Nanobody variants against heat shock protein HspQ

The target is the bacterial heat shock protein HspQ: MQQSRAKFGIGQLVRHKLFHYRGVVVDADPVFQGSPEWYEQMAQSQPPKDRPWYHVLVDNADYQTYVAERNLDLDTSGEPINHPAVELLFDDLHEGVYRRQGSIN

The starting nanobody, numbered sequentially rather than by an antibody scheme, is: EVQLVESGGGLVKPGGSLRLSCAASGFTVSRGWNFWFRQAPGKEREFVSAINPGGKTDYADSVKGRFTISRDNAKNSLYLQMNSLRAEDTAVYYCVTLFRRRGPVYEYWGQGTLVTVSS

In silico complex, binder last:
């Protein structure tokens, strides 16, 4: 019964539908894992908690965001993400996907 | 402790101009993503413009070429220059930032400033 329900994988480039920022996925939760307090304050569009949520390194920033799947699109630009953690977590960008460090193929 | 205070809204005729200001406190505008959003009566909030820490800007197609986002780091302020205003630009305009002090990133929204474009 186990199967992936996540639309995006680690290393994929994404773009936020509302704020238009780009980023790279560094982790995914199959369901919302944040606090109820954070959700009440921050998730104004009330995205589903029972769908994937992603940890995203934000382009041209030094922080990451936690974003519901419905608020993300695939970013097709192929442009690198300018974020200090990218060099710590990933090797190269190939066809719009970053390869994790220590990954072969 | 993060606060965003918009000003500069008002009544203006079509074809006119306004400059909106957003005074920020509790964070440094040049270190985060900053935005203008707007909400027309009976409609959802809509992206207008963004400026990132590197100074790159983005605009909704409906305002491109007419609106200019900028910031003044010395005054810790964000601006929206709105030219060639049209009736459809009538809305409450919000200053928005994404910021992290410690822990998770939060969206901070100002209270809004009303812009009315009418003959």

All structures here are computed rather than measured, so every effect on binding is a prediction.

What happens when the nanobody takes Asp58→Asn in CDR2 and Val105→Met in CDR3, where the aspartate hydrogen-bonds to target His20 and the valine rests against target Tyr63 and Thr65? Predicted affinity falls sharply, and the starting design remains the current lead. The variant cannot be placed reliably on the target. Either the lost charge or the longer side chain could be responsible.

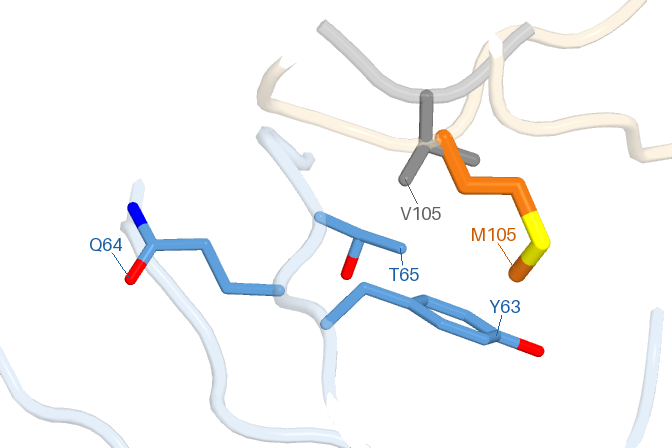
Val105→Met beside target Tyr63, Gln64 and Thr65, with the old side chain in gray, the new one in orange and target residues in blue. Throughout, dashed lines are the polar contacts of just the one model drawn; the text follows the consensus of the predictions, so the two can differ.

The binder's Trp33, in CDR1, lies against target Tyr21 and Val58 and hydrogen-bonds to the backbone of Asp59, while its Gly54, in CDR2, has no steady contact. How does Trp33→Tyr with Gly54→Ser fare? Predicted affinity rises, and this variant becomes the current lead. Tyr33 keeps the packing but loses the backbone bond. Ser54 touches and hydrogen-bonds to target Asn60, and binder Pro53 now meets target Ala61. A small hydroxyl side chain plausibly suits the asparagine's amide, though neither mutation can be credited alone.

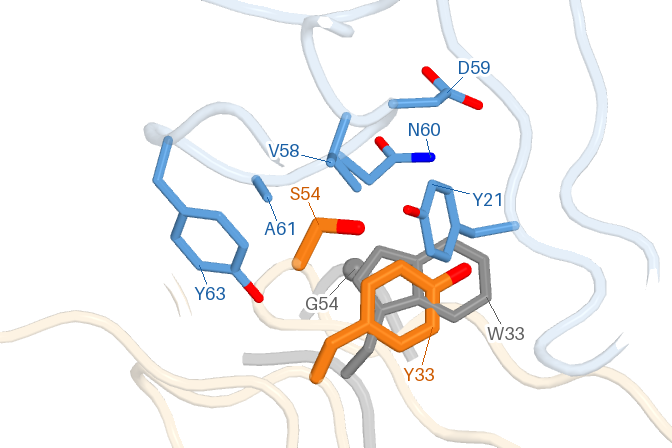
Trp33→Tyr and Gly54→Ser with target Tyr21, Val58, Asp59, Asn60 and Ala61.

In CDR2, Asn52 also sits against target Asn60. What does Asn52→Arg do? It brings a large fall in predicted affinity, so Asn52 stays. No dependable binding geometry emerges, but a likely explanation is that long, charged arginine does not fit where this loop approaches the target.

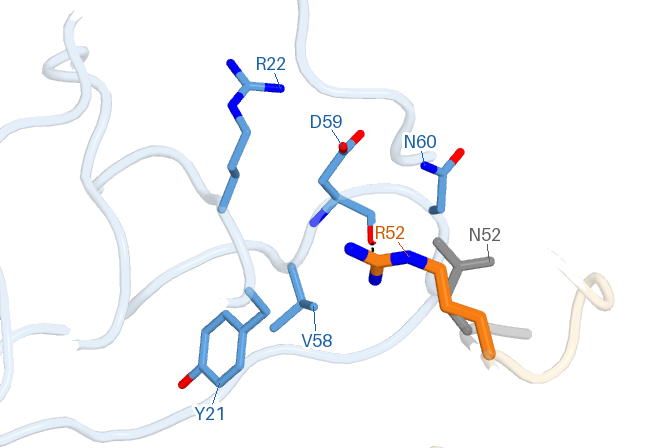
Asn52→Arg near target Tyr21, Arg22, Val58, Asp59 and Asn60.

Tyr106 in CDR3 contacts the target's helical residues Trp38, Gln41 and Met42. What follows from Tyr106→Phe, which removes only a hydroxyl? Predicted affinity falls, and the tyrosine is kept. Phe106 still touches Trp38 but loses Gln41 and Met42, suggesting that the ring needs extra reach or a polar group to cover this patch.

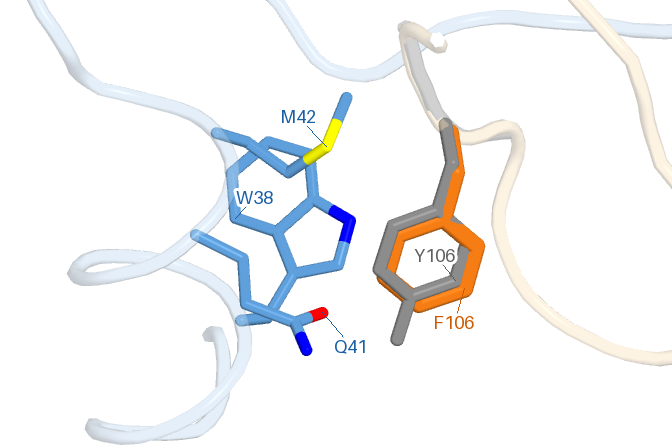
Tyr106→Phe with target Trp38, Gln41 and Met42.

How does the binder respond to Thr28→Ala, at a CDR1 position with no steady target contact? Predicted affinity is about the same, and the mutation is not carried forward. Alanine makes no lasting contact either, so the position probably lies outside the binding surface.

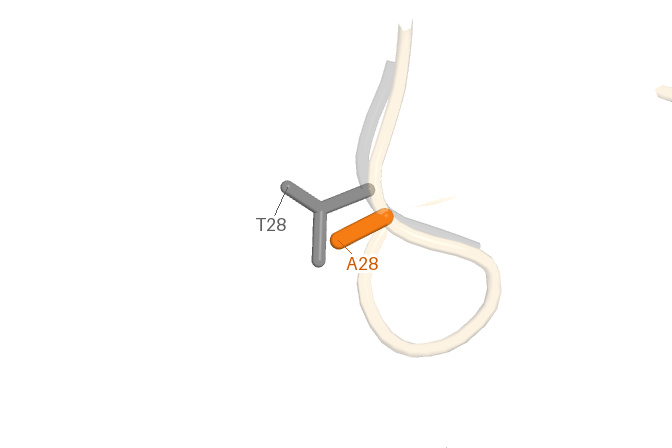
Thr28→Ala, with no target residue near enough to draw.

Binder Ser54 touches and hydrogen-bonds to target Asn60, and Glu107 in CDR3 lies against target Phe19 and Met42. What comes of Ser54→Ile with Glu107→Ile? Predicted affinity falls steeply, leaving the current lead in place. The modelled complex is too uncertain to show new contacts. Isoleucine cannot form serine's side-chain hydrogen bond, and its branched shape may fit poorly where flexible glutamate lies, but the effects cannot be separated.

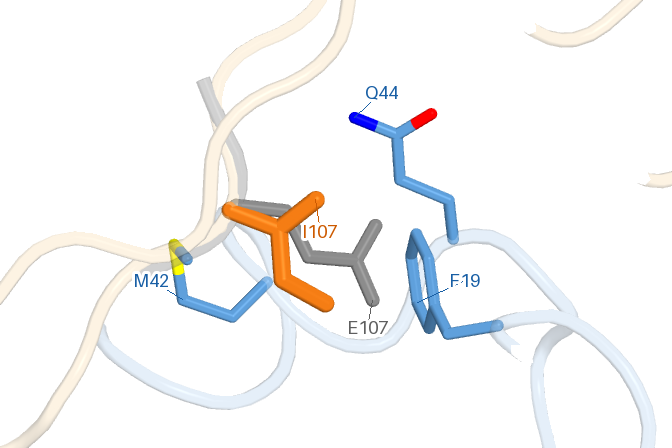
Glu107→Ile near target Phe19, Met42 and Gln44.

Gly32 in CDR1 only grazes target Tyr63. What is the effect of Gly32→Leu? Predicted affinity falls, so glycine stays. Leucine likewise just brushes Tyr63. Binder Tyr33 gains a hydrogen bond to the backbone of target Asp59, but Ser54 loses its hold on target Asn60, and Leu98 its backbone hydrogen bond to target Tyr63. The added bulk seems to shift how the loops sit.

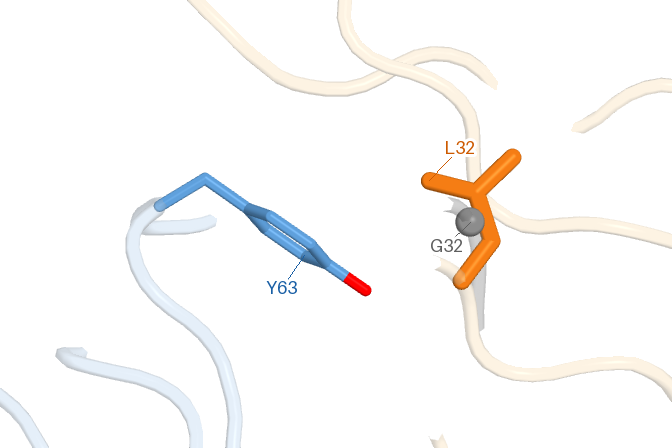
Gly32→Leu beside target Tyr63.

What if the binder's ring against target Trp38, Gln41 and Met42 gives way to a short branched side chain, through Tyr106→Val? The result is a fall in predicted affinity, and the variant is set aside. Val106 keeps Gln41 and Met42 but loses Trp38, the reverse of phenylalanine. Neither replacement appears able to span the patch.

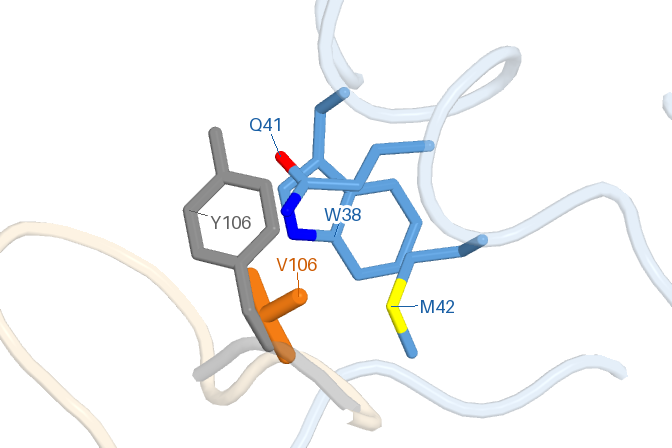
Tyr106→Val with target Trp38, Gln41 and Met42.

Phe35 in CDR1 and Leu98 in CDR3 both press against target Phe19. The leucine also meets target Tyr21 and bonds through its backbone to target Tyr63. How does Phe35→Ser with Leu98→Gln turn out? Predicted affinity falls far below that of the current lead, which stands. The variant has no reliable placement. Two polar replacements probably strip hydrophobic cover from Phe19, though the share of each is unknown.

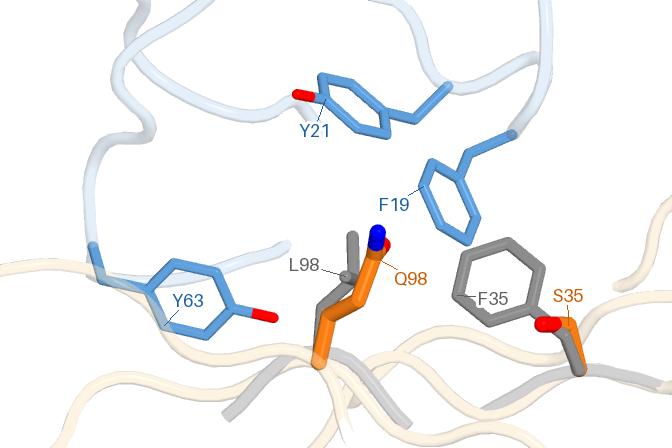
Phe35→Ser and Leu98→Gln, laid onto the earlier design's pose, with target Phe19, Tyr21 and Tyr63.

In the current lead's CDR3, Val105 contacts target Tyr63 and Thr65 and hydrogen-bonds through its backbone to target Trp38, while Tyr108 skims target Gln41. What do Val105→Ile and Tyr108→Thr do together? Predicted affinity falls sharply, and neither is kept. The bound arrangement is uncertain. Both variants that enlarge Val105 fare badly, hinting at limited room, but each carries a second mutation that could be the cause.

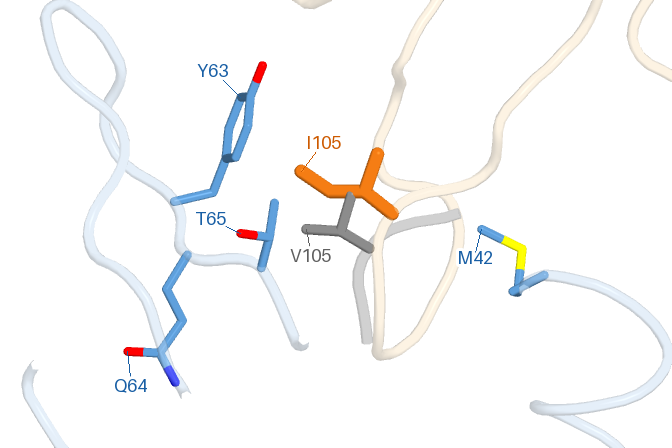
Val105→Ile among target Met42, Tyr63, Gln64 and Thr65.

The binder's Tyr33 lies against target Tyr21 and Val58. Which way does Tyr33→Val move the prediction? Predicted affinity falls a long way, and Tyr33 remains. There is no trustworthy complex to inspect, but valine is probably too short to fill a site that both tryptophan and tyrosine reach with their rings.

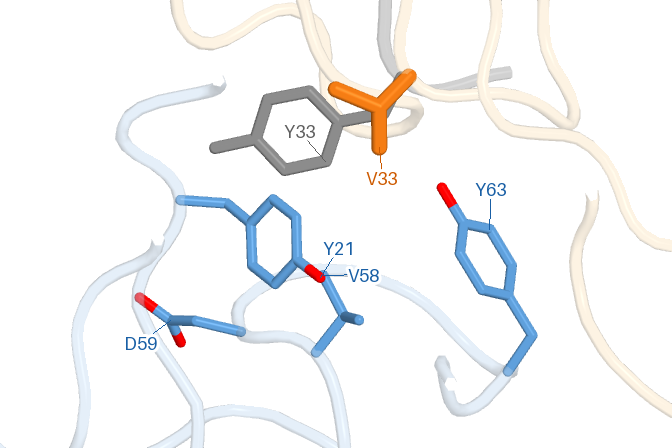
Tyr33→Val with target Tyr21, Val58, Asp59 and Tyr63.

What about Phe35→Met, which exchanges the binder's ring against target Phe19 for a flexible hydrophobic chain? A steep fall in predicted affinity follows, so the current lead is unchanged. The variant finds no well-defined position on the target. Hydrophobicity alone seems insufficient here, and the flat, rigid ring may be what fits Phe19.

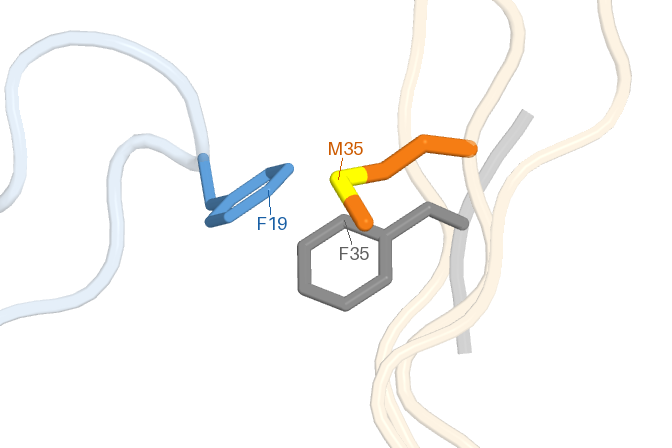
Phe35→Met beside target Phe19.

Binder Asn52 rests against target Asn60. What happens with Asn52→Ala? Predicted affinity rises sharply, making this variant the current lead. Ala52 still touches Asn60, binder Ser54 adds a backbone-to-backbone hydrogen bond with it, and binder Lys56 now reaches it too, although Arg100 in CDR3 loses contact with target Tyr63. The smaller side chain likely lets CDR2 settle closer, which also fits the arginine result.

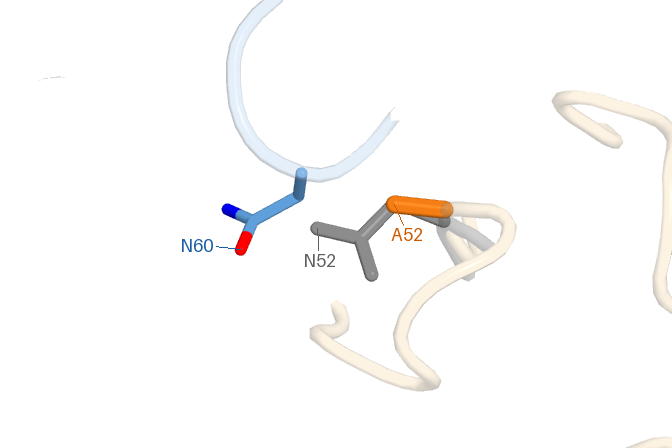
Asn52→Ala beside target Asn60.

In this lead, Tyr106 touches target Trp38 and Gln41. How does Tyr106→Trp compare? Predicted affinity holds roughly steady, and tyrosine is retained. Trp106 contacts both residues and target Met42 as well, without a clear benefit. Taken with phenylalanine and valine, this suggests that the site suits a large aromatic side chain bearing a polar group.

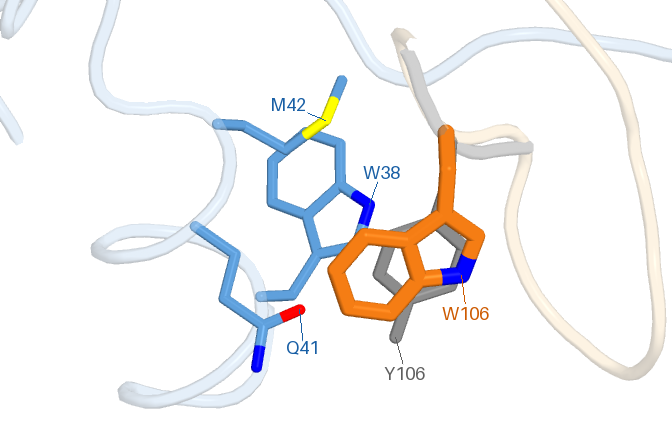
Tyr106→Trp with target Trp38, Gln41 and Met42.

Phe99 in CDR3 has no steady contact with the target. What does Phe99→Val do? Predicted affinity rises, and the variant takes over as the current lead. Val99 makes only glancing contact with target Tyr63, too little to explain the gain. An effect on the shape of CDR3 is one possibility.

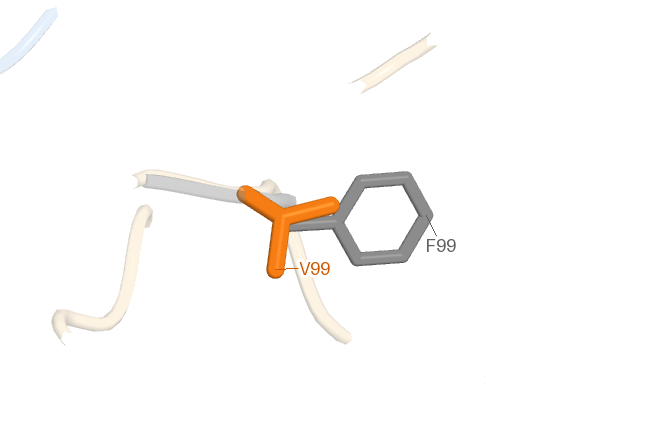
Phe99→Val, with no target residue near enough to draw.

Binder Ser54 holds target Asn60 through packing and hydrogen bonds, and Pro104 in CDR3 leans on target Trp38. What results from Ser54→Asp with Pro104→Leu? Predicted affinity falls, and both are dropped. Asp54 keeps the packing and backbone bond but trades the other hydrogen bond to Asn60 for one to target Asn82. Leu104 still meets Trp38, while binder Ala52 loses Asn60. A looser fit around Asn60 or the loss of proline's rigidity could account for the fall.

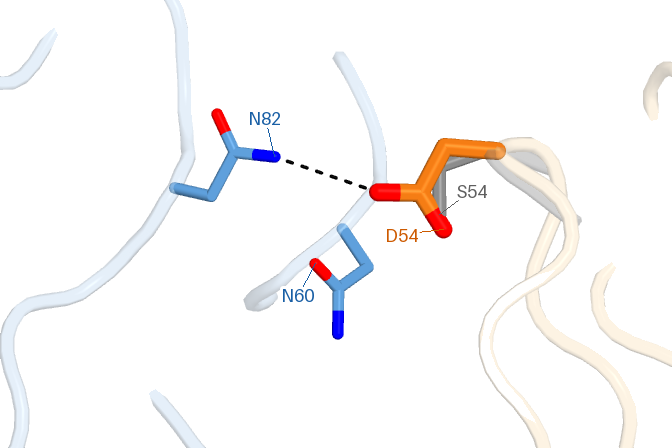
Ser54→Asp with target Asn60 and Asn82.

How does the binder fare with Ala52→His, which puts a polar ring where a methyl group touches target Asn60? Predicted affinity falls heavily, so alanine stays. His52 contacts Asn60 and hydrogen-bonds to it, but binder Ser54 loses a hydrogen bond to that residue and binder Lys56 no longer touches it. Bulk at position 52 apparently costs the neighbours more than the new bond returns.

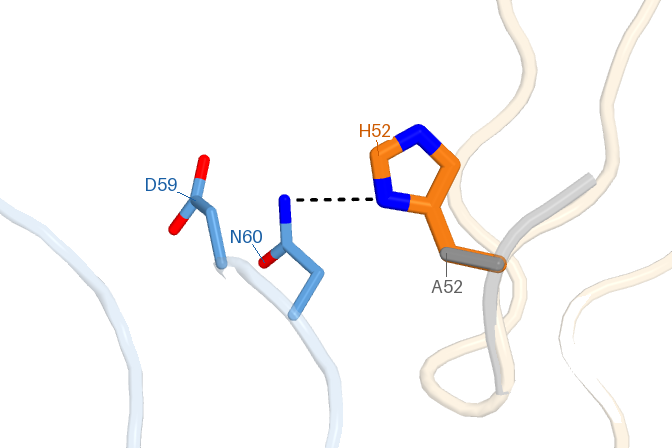
Ala52→His near target Asp59 and Asn60.

Binder Tyr33 contacts target Tyr21 and Val58, while binder Leu98 contacts target Phe19 and Tyr21 and bonds through its backbone to Tyr63. What is the outcome of Tyr33→Phe with Leu98→Thr? There is a large fall in predicted affinity, and the current lead stands. The new contacts cannot be assigned with confidence. Smaller, more polar threonine may cover the target's rings poorly, and the missing tyrosine hydroxyl may matter too.

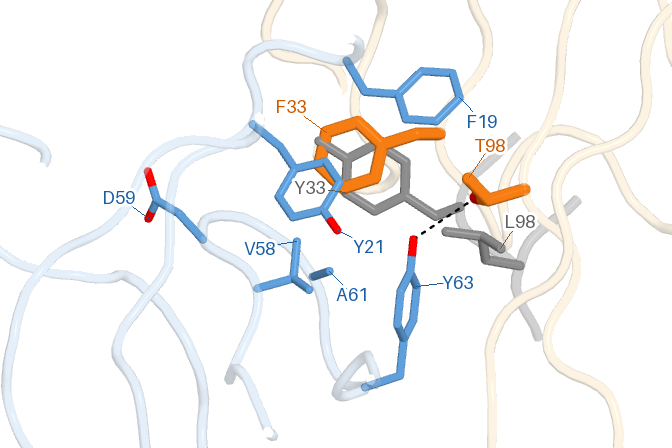
Tyr33→Phe and Leu98→Thr with target Phe19, Tyr21, Val58 and Tyr63.

The best design overall carries Trp33→Tyr, Asn52→Ala, Gly54→Ser and Phe99→Val. Its interface is modelled confidently, and its predicted affinity is far above that of the starting nanobody.

Its sequence is: EVQLVESGGGLVKPGGSLRLSCAASGFTVSRGYNFWFRQAPGKEREFVSAIAPSGKTDYADSVKGRFTISRDNAKNSLYLQMNSLRAEDTAVYYCVTLVRRRGPVYEYWGQGTLVTVSS

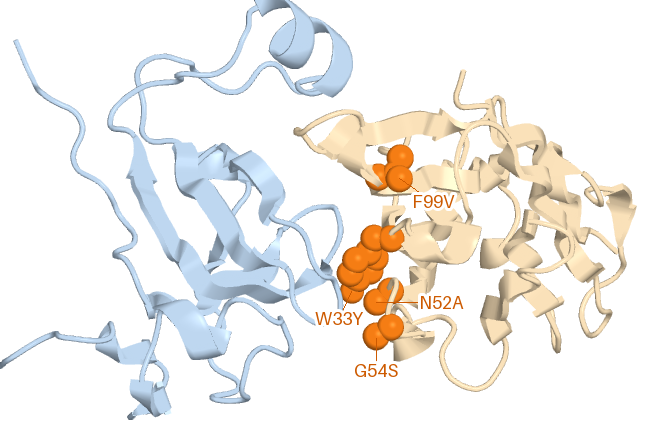
The whole final complex, with the target in pale blue, the binder in pale orange and side chains that differ from the start as orange spheres.

Against HspQ, the predictions favor a binder that covers the target's Leu18, Phe19, His20, Tyr21 and Val58 with aromatic and hydrophobic side chains. The binder's Tyr33, Phe35 and Leu98 do this alongside framework Phe37 and Phe47, which are not varied. Rings at 33 and 35 have the clearest support. Around target Asn60, the predictions favor a compact CDR2, with alanine at 52 and, less certainly, a hydrogen-bonding serine at 54.

In CDR3, they favor tyrosine or tryptophan at 106 against target Trp38, Gln41 and Met42, and valine over phenylalanine at 99. Binder Arg100, Pro104, Val105 and Glu107 complete the surface, though no variant isolates their contributions. The changes to avoid, by these predictions, are bulk at binder positions 32 and 52, loss of the ring at 33 or 35, a smaller side chain at 106 and, on evidence from paired mutations only, a polar residue at 98.